Mutating a minibinder against a SprT-like domain-containing protein

The binder covered a mostly helical face of a SprT-like domain-containing protein from Eubacteriales, where hydrophobic side chains lay between charged patches and beside a loop. All structures described here, and every gain or loss in binding, were computed rather than measured.

Target sequence: MMKDKVVEILGTLYTIHFDVPDGKMPEGADGCMDQSIHQIRIAEFESDRNTIQDMDSYRKKVLRHEIIHAFLYESGMWNNSGSTNCWGMDETITDWITIQSPKLFRTFKEADCL

Starting binder sequence: NEFIDLLIEAFIDVFADEYLKSKPSDEQAKRFFARLVDKLAKKYGEEEGISREEVKEEARKAAQEALKNSNNENAKKLAKIFEEVLKNS

This is the structural model for those sequences.
């Protein structure tokens, strides 16, 4: 069982919970980010014969996904829905990715999901 | 550089649903991807010595990974467009 991790995302501390039982996850979700309580949850799941990649690699992929959601929220880019109107925003989105990338690198490193 | 690969892959997964709702033309999607590669190459070229060609290679790996492993069909559609851009550049 993996221990909880704490990472700082743009000045806010988030707790990352691993091996979360299905009953405590949104239906069908392998990961979720709840900005209201600053929590990232990664589901417990077992490797099966249909898995193409190492389950550790997959957990890391899911965690990177949720950290990006937390960055979008904390930066004011996407509010509670986790979405924005991306039409006509190509410069904004590419600038955001580029400017946040060193911080994302540090957070991925701290969360051990590089 | 594995970080650039992981970064682009994750953003393909996160952005695909909202970006494709705007129904971008193939040209808009190609321009978005080209801008991302150009900006990342500019940022990391001076500080890390990563060439534009290395950034393109990491972007290609990210697109291939999204095509192979994403559970999101829109992420796969976007990744396919990005992969086609890199074949022709």
């Amino acid at each position: 069982m993996m221990k909880d991790k704490v990472v700082e995302i743009l000045g806010t501390l988030y707790t990352i919970h691993f091996d979360v039982p299905d009953g405590k996850m949104p239906e069908g979700a392998d990961g979720c980010m709840d900005q209201s309580i600053h929590q990232i949850r990664i589901a417990e799941f077992e490797s099966d014969r249909n898995t193409i990649q190492d389950m550790d690699s997959y957990r890391k992929k899911v965690l990177r996904h949720e950290i990006i959601h937390a960055f979008l929220y904390e930066s004011g880019m996407w509010n509670n829905s986790g979405s924005t109107n991306c039409w006509g925003m190509d410069e904004t989105i590419t600038d955001w990715i580029t400017i946040q990338s060193p911080k994302l690198f540090r957070t991925f490193k701290e969360a051990d999901c590089l | 550089n594995e970080f650039i690969d992981l970064l682009i892959e994750a953003f393909i997964d996160v952005f695909a649903d909202e970006y494709l709702k705007s129904k971008p033309s193939d040209e808009q999607a190609k321009r978005f991807f080209a801008r991302l590669v150009d900006k990342l190459a500019k940022k990391y070229g001076e500080e890390e010595g990563i060439s534009r060609e290395e950034v393109k290679e990491e972007a290609r790996k990210a697109a291939q990974e999204a095509l192979k492993n994403s559970n999101n069909e829109n992420a796969k559609k976007l990744a396919k467009i990005f992969e086609e851009v890199l074949k022709n550049s």

In the starting model, binder F11, V14 and F15 on helix 1 covered a patch that included target I68, W78 and I97. Helix 2 followed the target from D90 to P102. Each design was made from the best one so far, the incumbent, and compared with it.

The first design, S22→I, was predicted to enhance affinity and became the incumbent. Binder S22, on helix 1, had only grazed target W87, whereas isoleucine packed against N85 in the same loop. The larger, nonpolar side chain probably covered the loop better. Elsewhere, binder D13 gained a salt bridge to target K61, and binder F15 left target W78.

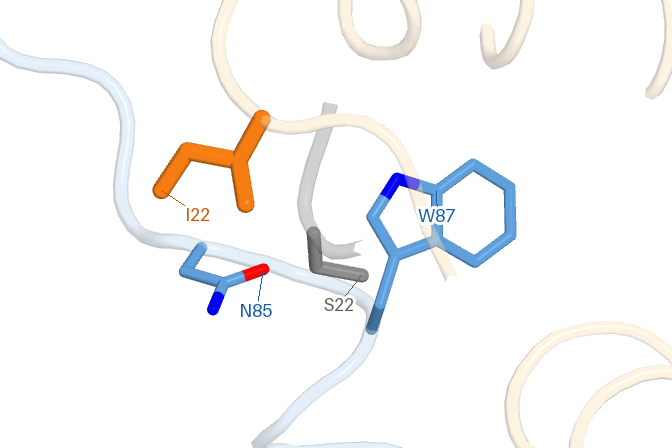
S22→I beside target N85 and W87, with the old side chain gray, the new one orange and target residues blue. Here and below, any dashes link polar atoms that lie close in one sampled model; only those that persist from model to model count as bonds in the text.

I8→L/E48→Y left the binder, by prediction, much less potent than the incumbent. Neither position, on helices 1 and 2 respectively, touched the target consistently before or after. Binder F3 lost target L104, but the contacts did little to explain so large a drop.

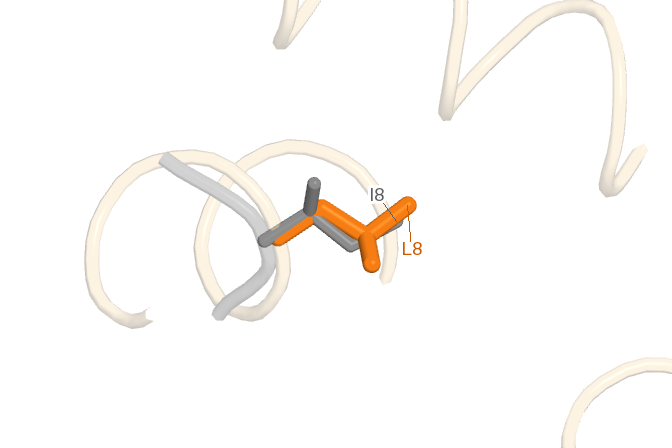
I8→L, with no target residue near enough to draw.

F32→Y produced far looser predicted binding. Binder F32, on helix 2, had packed against target W87, D90, I93 and T94, and the variant could not be placed reliably. Tyrosine adds only a hydroxyl, which suggested that this site lacked room or a hydrogen-bonding partner for it.

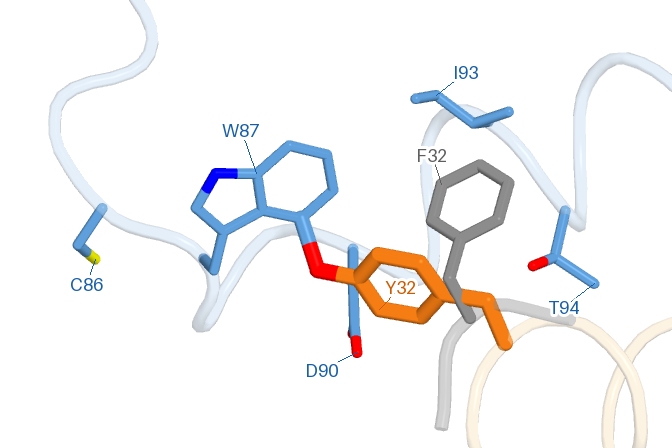
F32→Y among target C86, W87, D90, I93 and T94.

Set against the incumbent, F15→W/E18→F was computed to be superior and replaced it. On helix 1, binder F15 had touched target I93 and I97; tryptophan instead packed on M89 and hydrogen-bonded to the G88 backbone, which phenylalanine's ring cannot do. Binder F18 kept the glutamate's contact with target W78 and added H69 and W87, an aromatic setting well suited to another ring. Either mutation, or both, could have supplied the gain.

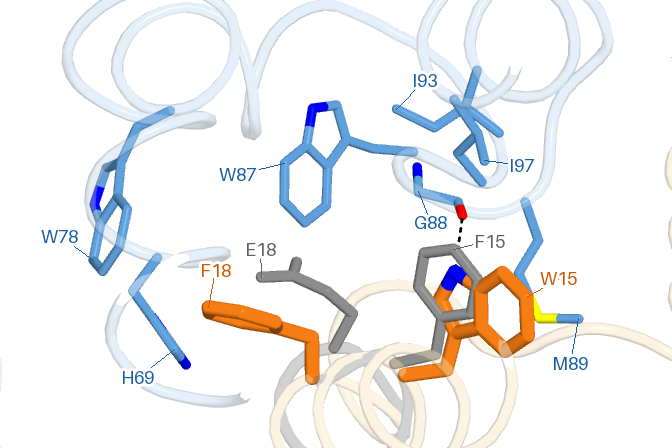
F15→W and E18→F with target H69, W78, W87, G88, M89, I93 and I97.

L40→I was predicted to lower affinity sharply. Both side chains merely brushed target T98 from helix 2, yet binder F3, L7 and A10 lost contacts with target L114, L104 and R64. Branching closer to the backbone may have disturbed the binder's own packing and shifted helix 1.

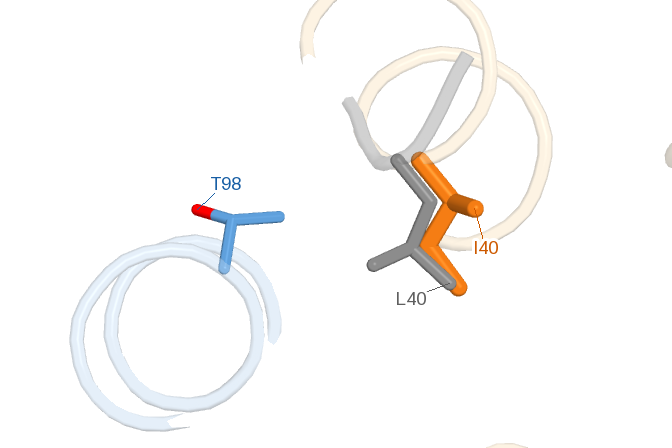
L40→I next to target T98.

L7→P/D13→E/R35→Y was expected to make the binder far less potent. Binder L7 had packed on target L104 and F105, D13 had skimmed K61 and H65, and R35 had hydrogen-bonded to T94. No dependable complex emerged. Proline inside helix 1 was a natural suspect, since it breaks helical hydrogen bonding, but it was not tested alone.

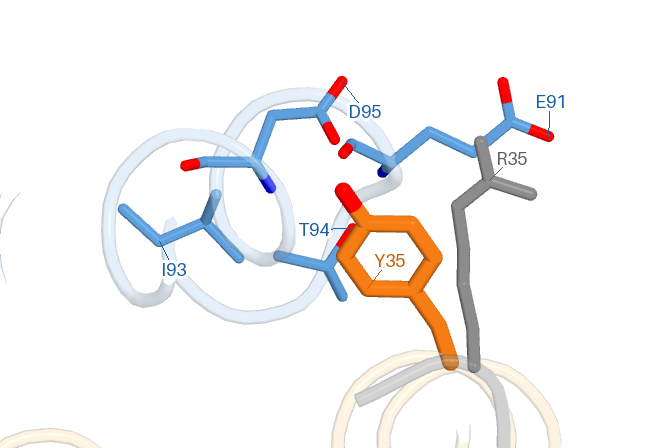
R35→Y, overlaid on the earlier design's pose, near target E91, I93, T94 and D95.

F33→L gave much looser binding in the model. Binder F33, on helix 2, had rested against target M89, and leucine made no lasting contact. Methionine packs well against aromatic rings, so the shorter side chain probably left it less well covered. Contacts near the binder's N-terminus also rearranged.

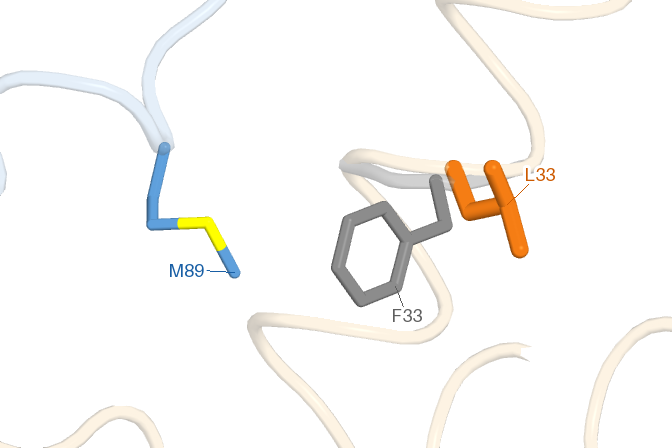
F33→L beside target M89.

Against the incumbent, D13→R/V14→A/F32→M was computed to be markedly inferior, and its placement was uncertain. Binder V14 had packed on target H65 and I68, and F32 on M89, D90, I93 and T94. Alanine removed bulk, methionine removed a ring, and arginine put positive charge near target K61. Any of these could have contributed.

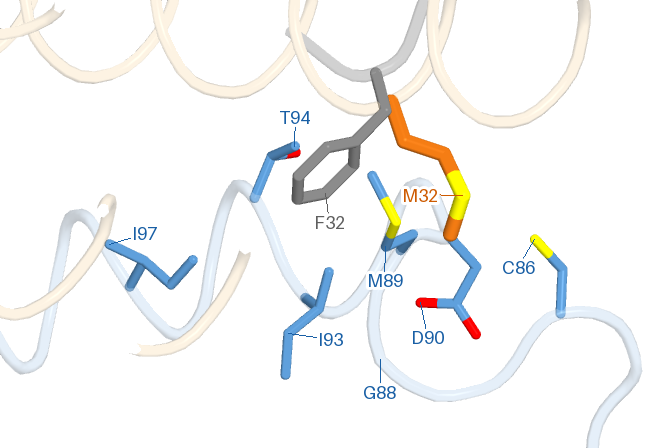
F32→M, overlaid on the earlier design's pose, with target C86, G88, M89, D90, I93, T94 and I97.

L7→M/K21→L/A66→S was predicted to be strongly affinity-lowering. Binder L7 had lain against target L104 and F105, and K21 against W87, while A66 on helix 3 had no regular target contact. Lysine's long chain can lie along an indole ring in a way leucine may not reproduce, but without a trustworthy pose the cause remained open.

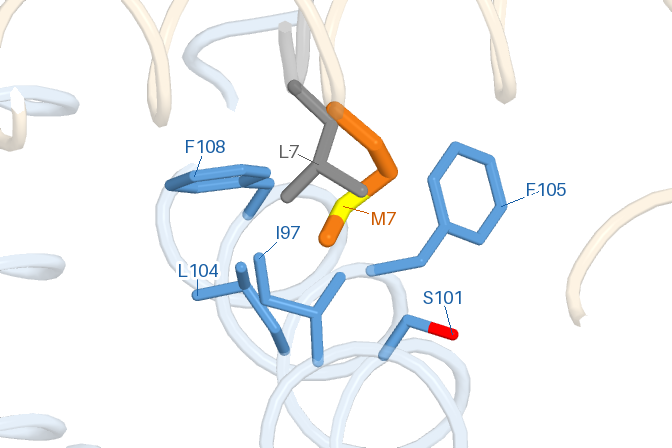
L7→M near target I97, S101, L104, F105 and F108.

L7→I/D17→L/K39→R rendered the binder far less potent in the prediction, again with no reliable pose. Besides altering binder L7, it removed the D17 side chain that had hydrogen-bonded to target H65 and replaced K39, which had formed a salt bridge with target D95. Leucine cannot make that hydrogen bond, and arginine keeps the charge but changes its geometry. Their separate effects were unknown.

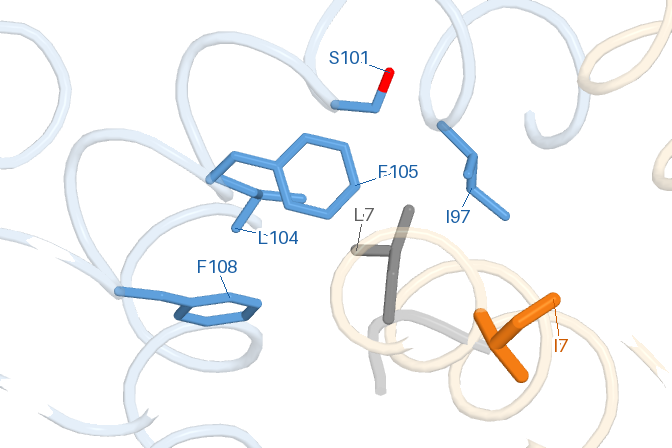
L7→I, overlaid on the earlier design's pose, near target I97, S101, L104, F105 and F108.

L40→S produced much weaker modelled binding and no convincing complex. Losing leucine's marginal contact with target T98 seemed too little to account for this. Together with the isoleucine result, it suggested that leucine's particular shape supported the binder's fold.

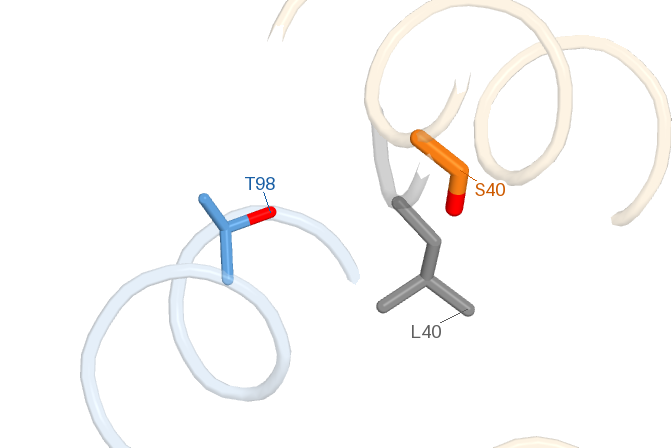
L40→S next to target T98.

Compared with the incumbent, F11→H/K39→P was predicted to be far inferior and could not be positioned with confidence. Binder F11 had sat among target I68, W96, I97 and L104, a hydrophobic pocket that would be expected to disfavor polar histidine. Proline both removed the salt bridge to target D95 and threatened helix 2, so neither mutation could be singled out.

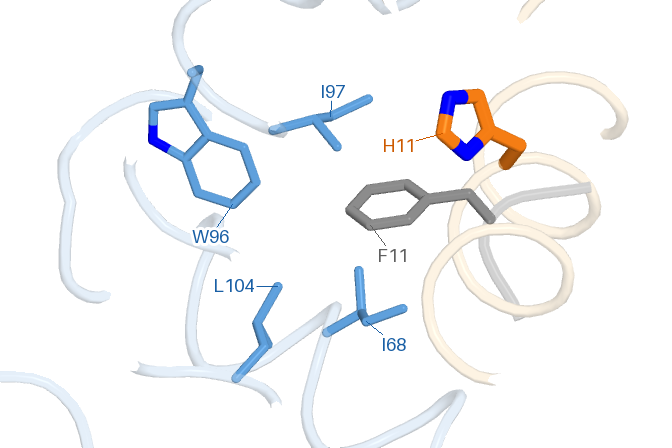
F11→H, overlaid on the earlier design's pose, among target I68, W96, I97 and L104.

F11→L alone was computed to reduce affinity greatly. Leucine kept target I68 and I97 but no longer reached W96 or L104, and binder L7 lost target L104 and F105. The loss may have reflected how leucine seated this part of helix 1, as well as its smaller size.

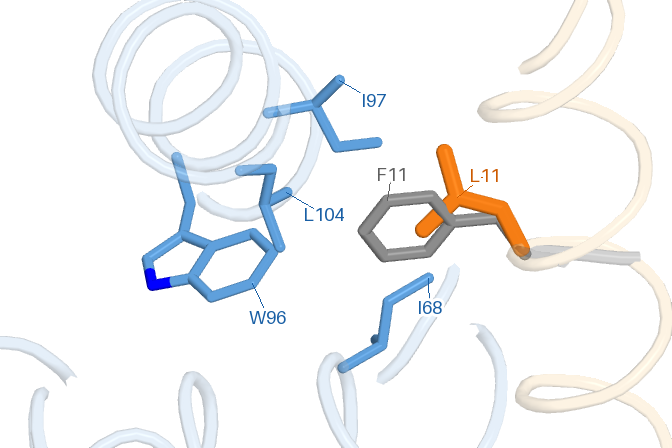
F11→L among target I68, W96, I97 and L104.

A29→S/Y44→L was expected to leave the binder much less potent, and no well-defined complex resulted. On helix 2, binder A29 had just touched target M89, while Y44 had hydrogen-bonded to S101 and packed on F105. Leucine offered neither hydroxyl nor ring, and serine added polarity beside a methionine; either might have mattered.

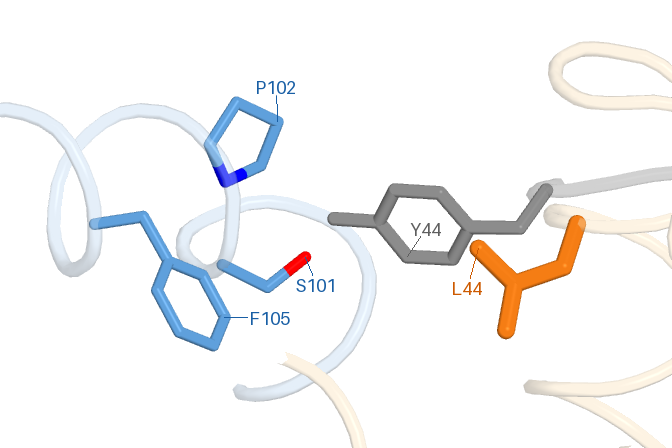
Y44→L with target S101, P102 and F105.

A29→V/L36→I/K43→T produced far looser computed binding. Binder V29 had no persistent target contact, I36 kept target I97 but lost T94, and T43 kept T98 but lost P102. All three new residues branch near the backbone, which helices tend to disfavor, so strain in helix 2 may have compounded the thinner interface.

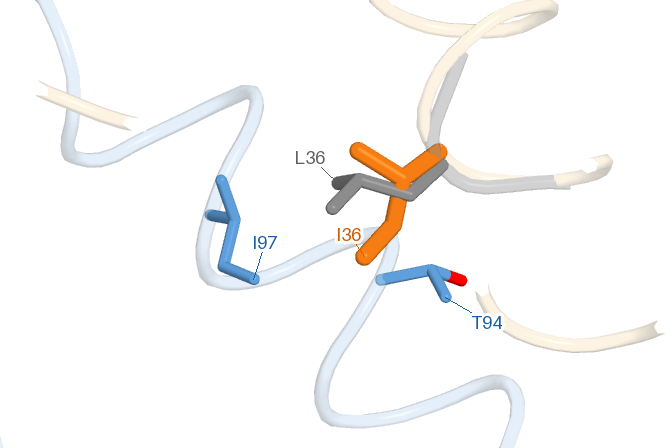
L36→I beside target T94 and I97.

Set against the incumbent, I4→L/K21→L/N69→K was predicted to bind much more poorly, with an unresolved pose. Binder I4 had only grazed target F105, and N69 on helix 3 had no stable contact. K21, which had packed on target W87, had now been changed to leucine in two poorer designs, though never by itself.

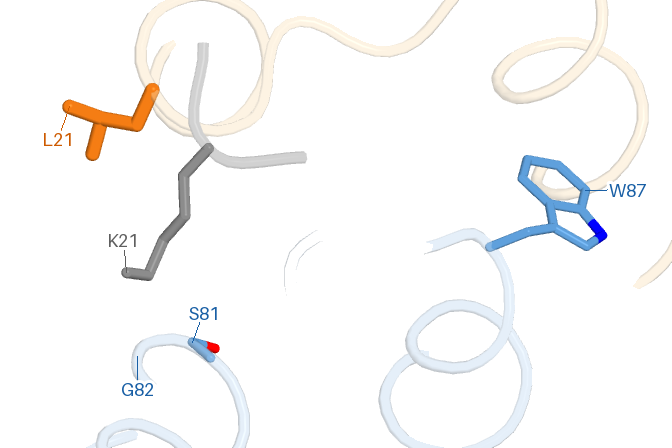
K21→L near target S81, G82 and W87.

E2→L/F11→I/R35→D was predicted to enhance affinity and became the incumbent. Binder position 2, in the N-terminal loop, made no steady target contact with either side chain. I11 touched target I68 and I97 and gave up W96 and L104, just as leucine had, so those contacts did not explain the opposite outcomes. Binder D35 retained a hydrogen bond to target T94 but brought like charge close to E91. Meanwhile binder L7 gained target S101, W15 traded M89 for I93, and F18 lost W78. Slightly different seating of the helices may have helped, but no single mutation could be credited.

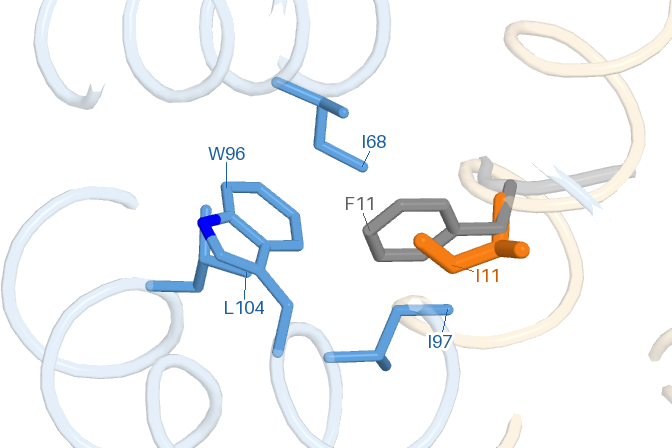
F11→I among target I68, W96, I97 and L104.

That design was the best overall, carrying E2→L/F11→I/F15→W/E18→F/S22→I/R35→D. It was predicted to bind far better than the start, with a confidently modelled interface.

Final binder sequence: NLFIDLLIEAIIDVWADFYLKIKPSDEQAKRFFADLVDKLAKKYGEEEGISREEVKEEARKAAQEALKNSNNENAKKLAKIFEEVLKNS

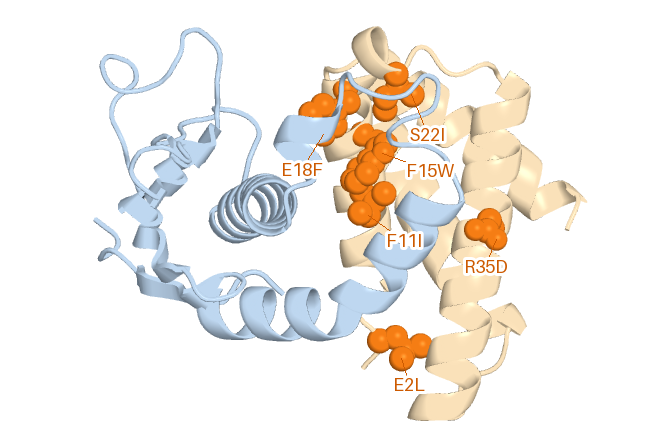
The whole final complex, with the target pale blue, the binder pale orange and side chains that differ from the start as orange spheres.

The predictions favored hydrophobic coverage of target I68, I97, L104 and F105 by helix 1, through binder L7, V14 and position 11. That position accepted phenylalanine, or isoleucine alongside other mutations, but not leucine alone. Around the target's W87–M89 loop they favored large nonpolar or aromatic side chains: I22, the W15 and F18 pair, and phenylalanines at 32 and 33.

The best model also kept polar links from binder E9 to target K61, D17 to H65 and H69, K39 to T94 and D95, and Y44 to S101, although none was tested in isolation. The predictions argued against tyrosine at binder position 32, leucine at 33, and isoleucine or serine in place of L40. Less directly, they discouraged helical prolines, leucine at 21 and several early-branching residues added together in helix 2.